The site addressed here on cytochrome C554 from Geobacteraceae posed a mixed chemical problem. It was built mostly from loops, in which acidic side chains and exposed backbone lay among nonpolar residues. Covering such a surface removes water from both kinds of group, which favors the nonpolar ones but is costly for any polar group left without a partner.

Target sequence: MVKRAACLTAAFLLAMAVHAQSGYSQPAADEYAGVETCAGCHEELVAGWKTTRHAKAFATLQKKHQETLGHCLKCHVTGFEKEGGFMDGELTPHLAGVQCEVCHGAAAAHAANPDSKKGLVARPGEDTCRECHTKGQDPKFDFHNKKLLVHGAAKKGGK

Starting minibinder, 90 residues: MKKLVRKIARVVVRLYYELISDNYSPEEKEKIFKELKKELKKLLPKMKDPKDAEEILKLVDEMHEEAKKSPEKAKKPYKKLKKLFKKLLK

All structures and binding outcomes described here were predicted computationally, and none was measured.

The starting binder engaged the target with two helices. On helix 1, A9, R10 and V13 surrounded target M87, and R10 also hydrogen-bonded to the backbone of target K82, G85 and F86. Further along, R14 formed a salt bridge with target E81, and Y17 rested against target T68. On helix 4, Y78 hydrogen-bonded to target D88, binder K82 paired with target D88 and E90 while lying against L91, and K86 touched target E90. Each step modified the best design so far, called the incumbent, and all substitutions were in the binder.

## Step 1: R10F/R14P/Y17I/E18V

Predicted binding was much weaker with R10F/R14P/Y17I/E18V, all on helix 1. The variant could not be placed reliably, so its contacts were unknown. It lacked both arginines that had held the target loop, and proline, which has no backbone amide hydrogen, may have distorted the helix. The individual effects could not be separated.

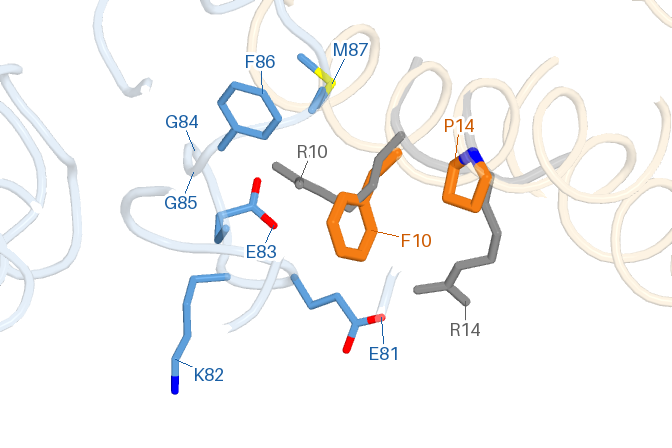
R10F and R14P are overlaid on the earlier pose beside target E81 to M87, with old side chains gray, new ones orange and target residues blue. Throughout, dashed lines are the polar contacts of just the one model drawn; only those that persist from model to model count as bonds in the text.

## Step 2: A9D/R10E/Y17L

A9D/R10E/Y17L came out far behind the starting design in the prediction. No dependable binding mode emerged. Two residues that had lain against target M87 now carried carboxylates, which plausibly suited neither the methionine nor its acidic neighbors. The share due to leucine replacing the tyrosine at target T68 was unresolved.

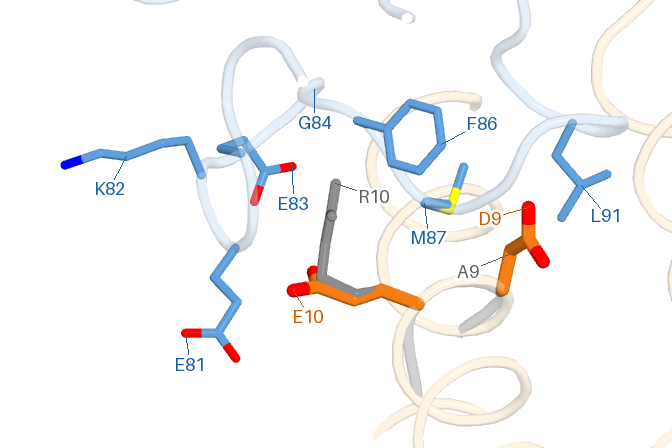
A9D and R10E are superimposed on the earlier pose near target E81, E83, M87 and L91.

## Step 3: R6I/A9V

The helix 1 pair R6I/A9V was predicted to be deleterious. Binder R6 had only grazed target E31, G84 and M87, whereas A9 sat directly against M87. Branched valine may have crowded that spot, or losing a positive charge may have reduced attraction to the site, but the pose was too uncertain to decide.

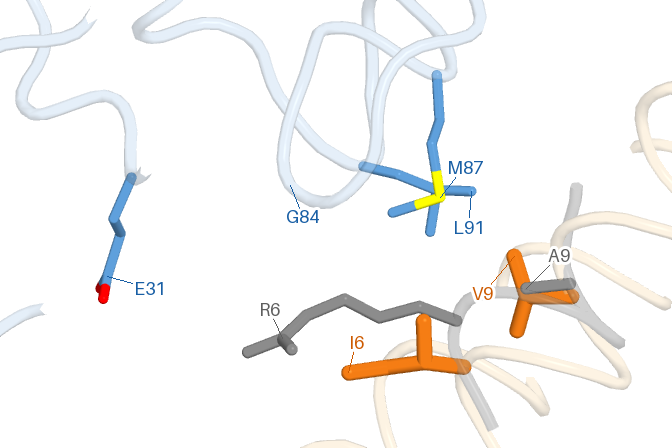
R6I and A9V are shown with target E31, G84, M87 and L91.

## Step 4: R14Q

On its own, R14Q was predicted to destabilize the complex. Neutral glutamine could not reproduce the salt bridge to target E81, and the binder had no well-defined placement. This suggested that the ion pair helped hold the starting design, which remained the incumbent.

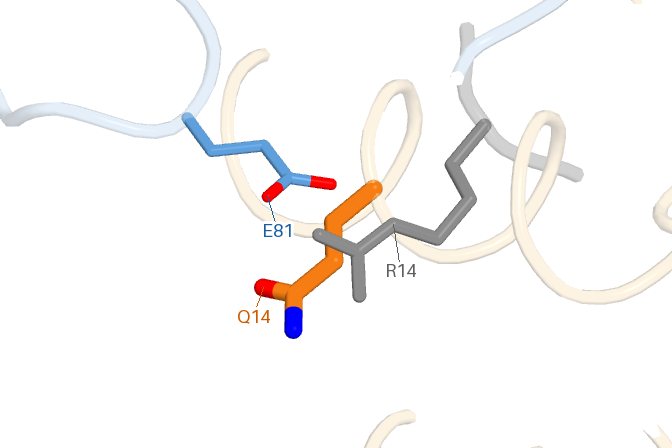
R14Q is shown beside target E81.

## Step 5: Y17I

Predicted binding was stronger with Y17I alone. Tyrosine had leaned on target T68, whereas isoleucine met target F80, probably a better match for a compact hydrocarbon. The binder shifted, bringing Y16 onto target T68 and binder K82 closer against target D88. Binder K82 and K86 lost their close packing with target E90, although the K82 salt bridges survived.

Y17I was carried forward. Its presence in step 1 showed how companion substitutions could mask a useful one.

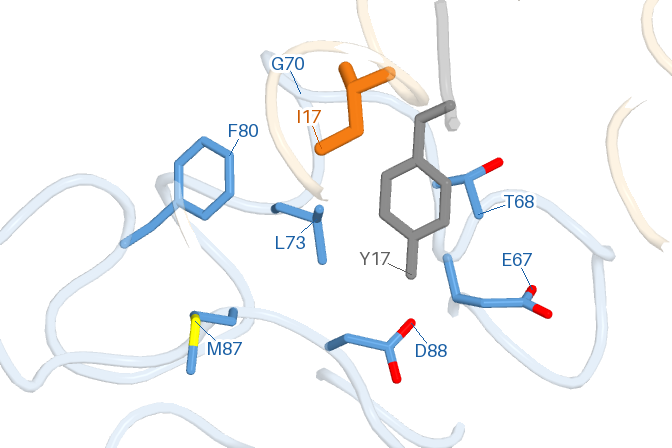
Y17I is shown among target T68, G70, L73, F80 and M87.

## Step 6: I17K/K82N

I17K/K82N was predicted to be severely damaging relative to the new incumbent. It put a charge where isoleucine had covered target F80 and removed the helix 4 charge that paired with target D88 and E90. Either could have explained the loss, and no trustworthy pose was available to distinguish them.

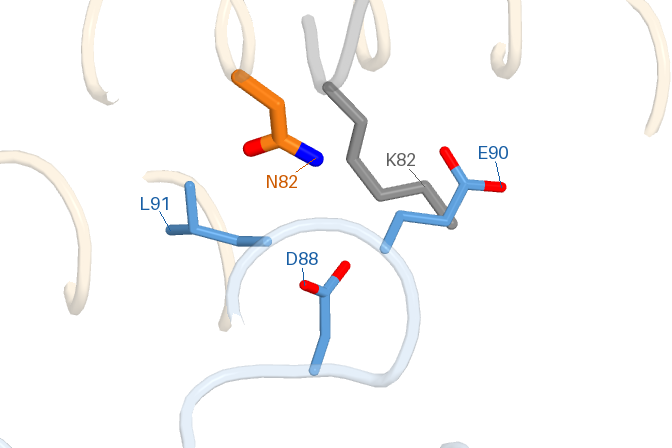
Binder K82N is shown with target D88, E90 and L91.

## Step 7: Y16L/K82G/K86H

With Y16L/K82G/K86H, predicted binding fell sharply. The new contacts could not be assigned. Previously, Y16 had rested on target T68, and K86 had only skimmed target E90 and L91. Glycine at binder position 82 was a likely contributor, since it eliminated the salt-bridging side chain and generally weakens helices.

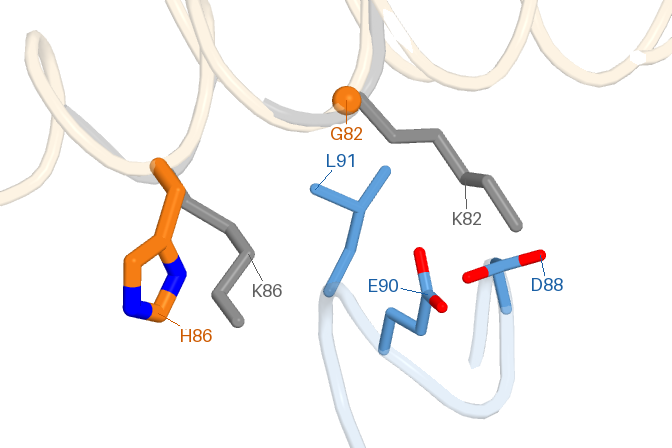
K82G and K86H are overlaid on the earlier pose next to target D88, E90 and L91.

## Step 8: K82Y

The single substitution K82Y came out far behind in the prediction. Lysine had offered a flexible hydrocarbon stem to target L91 and a charged tip to target D88 and E90. Tyrosine was bulkier and uncharged, and the variant found no settled position. This was the most direct evidence that lysine suited the acidic pair.

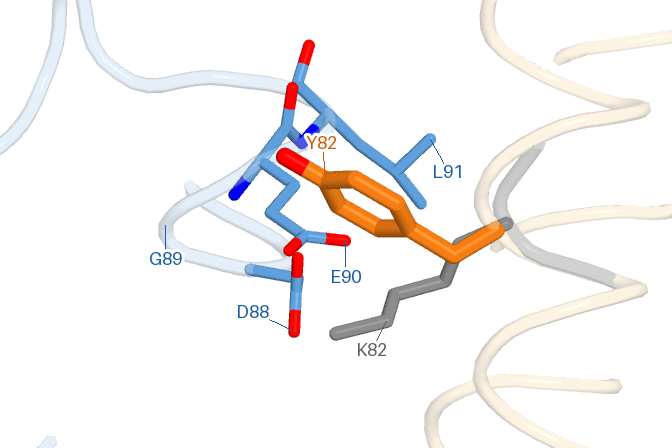
K82Y is superimposed on the earlier pose beside target D88, G89, E90 and L91.

## Step 9: R10M/I17H/K82H/K86V

R10M/I17H/K82H/K86V was predicted to destabilize the complex greatly. Its binding geometry was unresolved. Methionine could not supply the hydrogen bonds from R10 to the target backbone, histidine was a more polar partner for target F80, and a mostly neutral histidine replaced the salt-bridging lysine. Given step 8, losing that lysine might have sufficed.

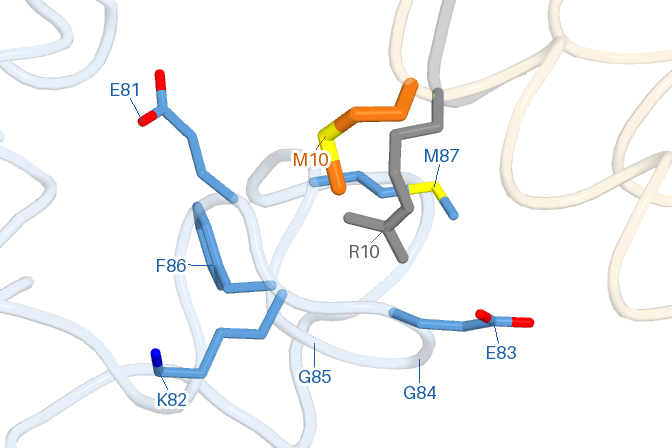
R10M is shown against the target loop from E81 to M87.

## Step 10: I17T

I17T weakened predicted binding. Threonine lost the contact with target F80 and only brushed target T68 and G70. Both side chains branch at the same carbon, so the difference probably lay in the greater reach and nonpolar surface of isoleucine, which was retained.

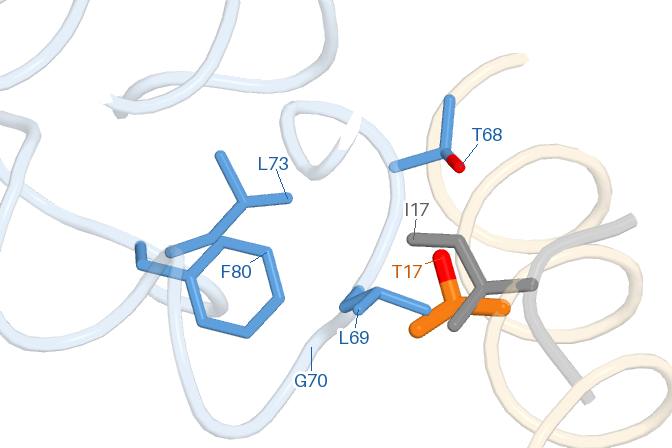
I17T is shown with target T68, L69, G70, L73 and F80.

## Step 11: K86L/L89M

Near the end of helix 4, K86L/L89M was predicted to be beneficial. K86 had made only glancing contact with target E90 and L91, and L89 had no persistent partner. Both new side chains settled against target L91, suggesting a gain from burying that leucine. Neither was tested alone, and both joined Y17I in the incumbent.

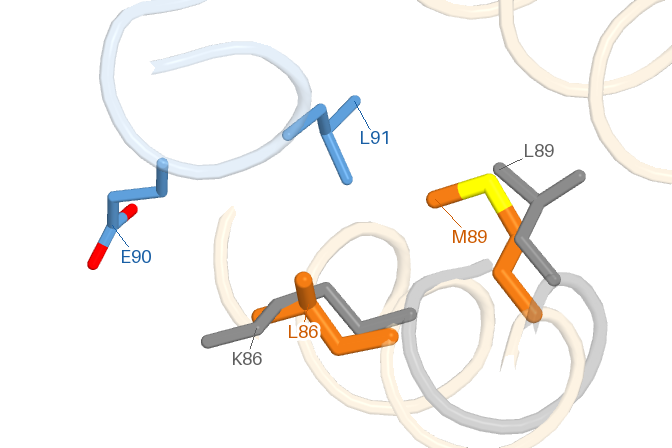
K86L and L89M are shown beside target E90 and L91.

## Step 12: R10Y/I17Q/I20G/L86V

Predicted binding was far weaker after R10Y/I17Q/I20G/L86V. In a shifted pose, Y10 lay against target E81 and M87 and hydrogen-bonded to the E81 backbone, but the interface loosened elsewhere. Q17 scarcely reached target F80, V86 only grazed target L91, and both G20 and Y16 were out of steady contact with target T68. Thinner nonpolar packing across both helices was a plausible cause.

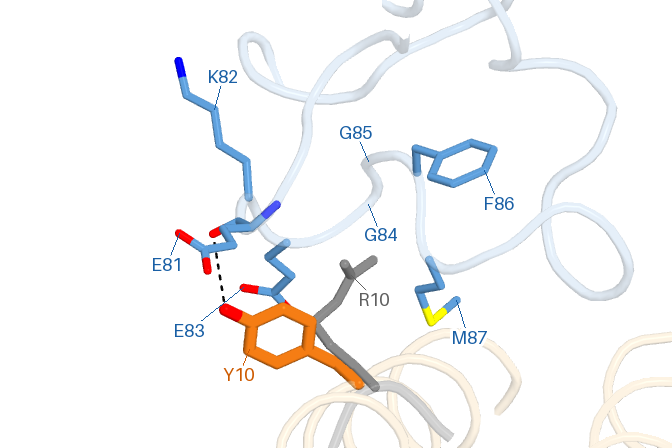
R10Y is shown alongside target residues E81 to M87.

## Step 13: R10F/R14M/E30K/L44A

R10F/R14M/E30K/L44A came out ahead in the prediction and became the incumbent. F10 exchanged the arginine's hydrogen bonds for broad contact with target L14, E81, K82, E83 and M87. Binder R14 had by now lost its steady salt bridge, and methionine in its place reached target L14, F80 and E81. The pose also moved, bringing binder Y24 and E28 against target C7.

Positions 30 and 44 on helix 2 had no lasting target contact before or after, so packing by helix 1 was the likelier source of the gain. R10F had also appeared in step 1, indicating that phenylalanine could be accommodated given different neighbors.

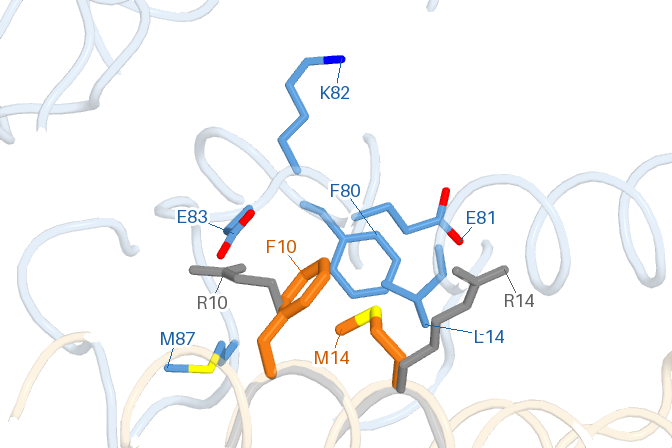
R10F and R14M are shown with target L14, F80, E81, K82, E83 and M87, with the old binder overlaid on the new pose.

## Step 14: D22P/N23D/L36H

D22P/N23D/L36H was predicted to be advantageous and was carried forward. In the loop after helix 1, P22 gained a faint contact with target L69, and position 23 traded a marginal contact with target R4 for one with H71. As the binder shifted, its positions 36 and 14 released target L14, and Y24 left target C7.

These packing changes did not readily explain the gain. Binder E18 was no longer close to target E81, which may have relieved repulsion, and proline may have stiffened the loop.

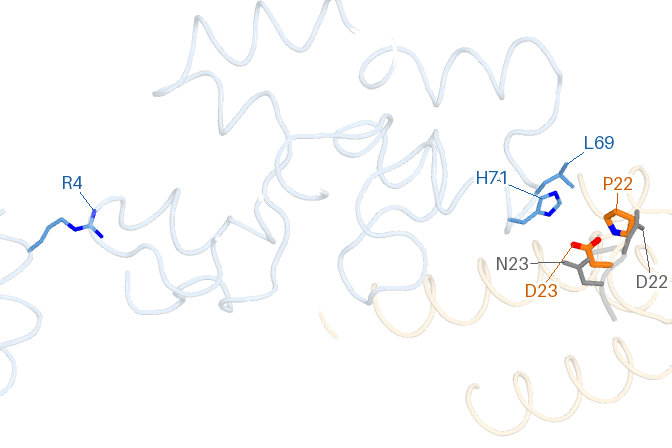
D22P and N23D are shown with target R4, L69 and H71.

## Step 15: F10Y/P22K/K82N

F10Y/P22K/K82N fell behind the incumbent in the prediction. Y10 gained a hydrogen bond to the target E81 backbone but no longer covered target K82 and E83, and K22 found no partner. N82 kept contact with target L91, with a hydrogen bond to D88 replacing the salt bridges. Binder K7, M14 and Y16 also lost contact with target E83, E81 and T68, respectively. The new hydrogen bonds apparently did not repay the lost packing and charge pairing.

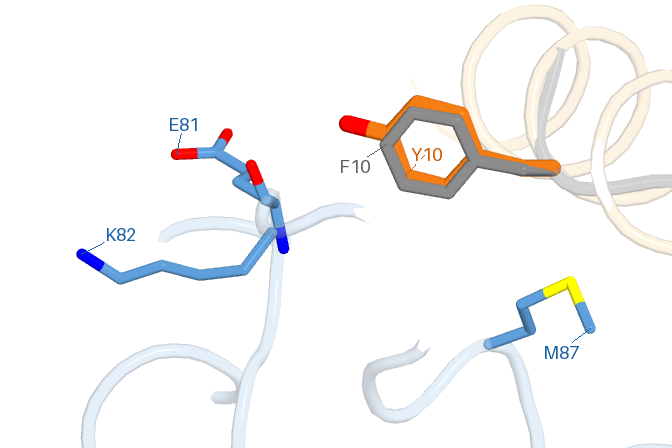
F10Y is shown with target E81, K82 and M87, with the old binder superimposed on the new pose.

## Step 16: K48P

K48P was predicted to be neutral. The position lay in a binder loop where neither residue engaged the target, which probably explained why proline was tolerated. The incumbent was kept.

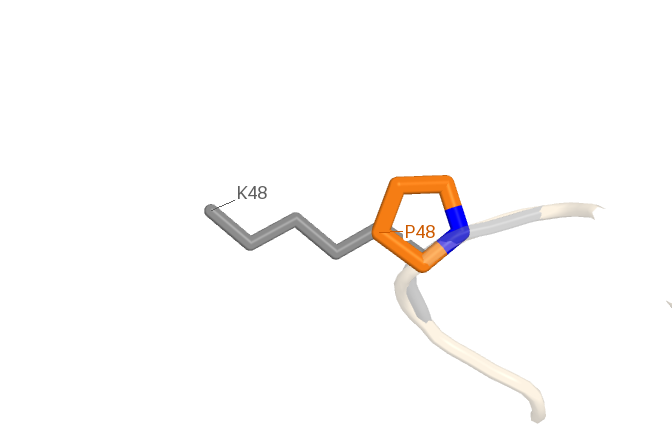
K48P is shown with the old binder overlaid on the new pose and no target residue near enough to draw.

## The resulting design

The best design was that of step 14, with predicted binding far stronger than at the start and a confidently modelled interface. It carried R10F/R14M/Y17I/D22P/N23D/E30K/L36H/L44A/K86L/L89M.

Final sequence: MKKLVRKIAFVVVMLYIELISPDYSPEEKKKIFKEHKKELKKLAPKMKDPKDAEEILKLVDEMHEEAKKSPEKAKKPYKKLKKLFLKLMK

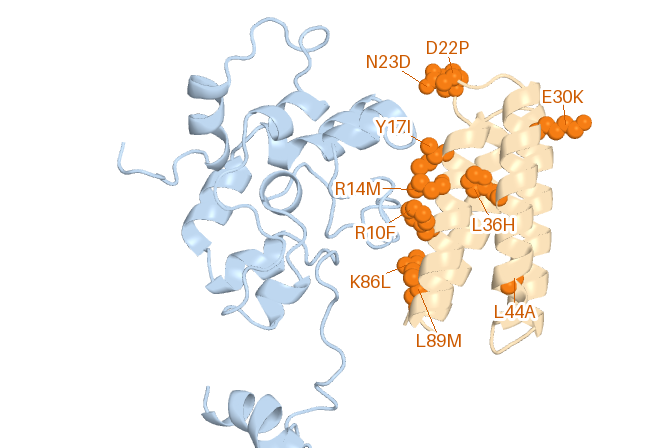
The final complex is shown with the target pale blue, the binder pale orange and side chains that differ from the start as orange spheres.

The predictions favored a largely nonpolar face on helix 1. Small A9, together with F10 and V13, enclosed target M87, and F10 also spread across target E81 to E83, with K7 alongside E83. M14 and I17 covered target F80, while Y16 and I20 met target T68. Only position 17 had its nonpolar preference isolated, with isoleucine ahead of both tyrosine and threonine.

On helix 4, the predictions favored lysine at position 82 to pair with target D88 and E90, flanked by Y78 as a hydrogen-bond donor to D88 and by nonpolar L86 against target L91. Every variant lacking that lysine fell behind. Also disfavored, though only tested in combinations, were acidic residues facing target M87 and proline or glycine within the contacting helices. Overall, predicted binding was strongest when the binder covered target F80, M87 and L91 with nonpolar side chains and kept a positive charge at the acidic pair.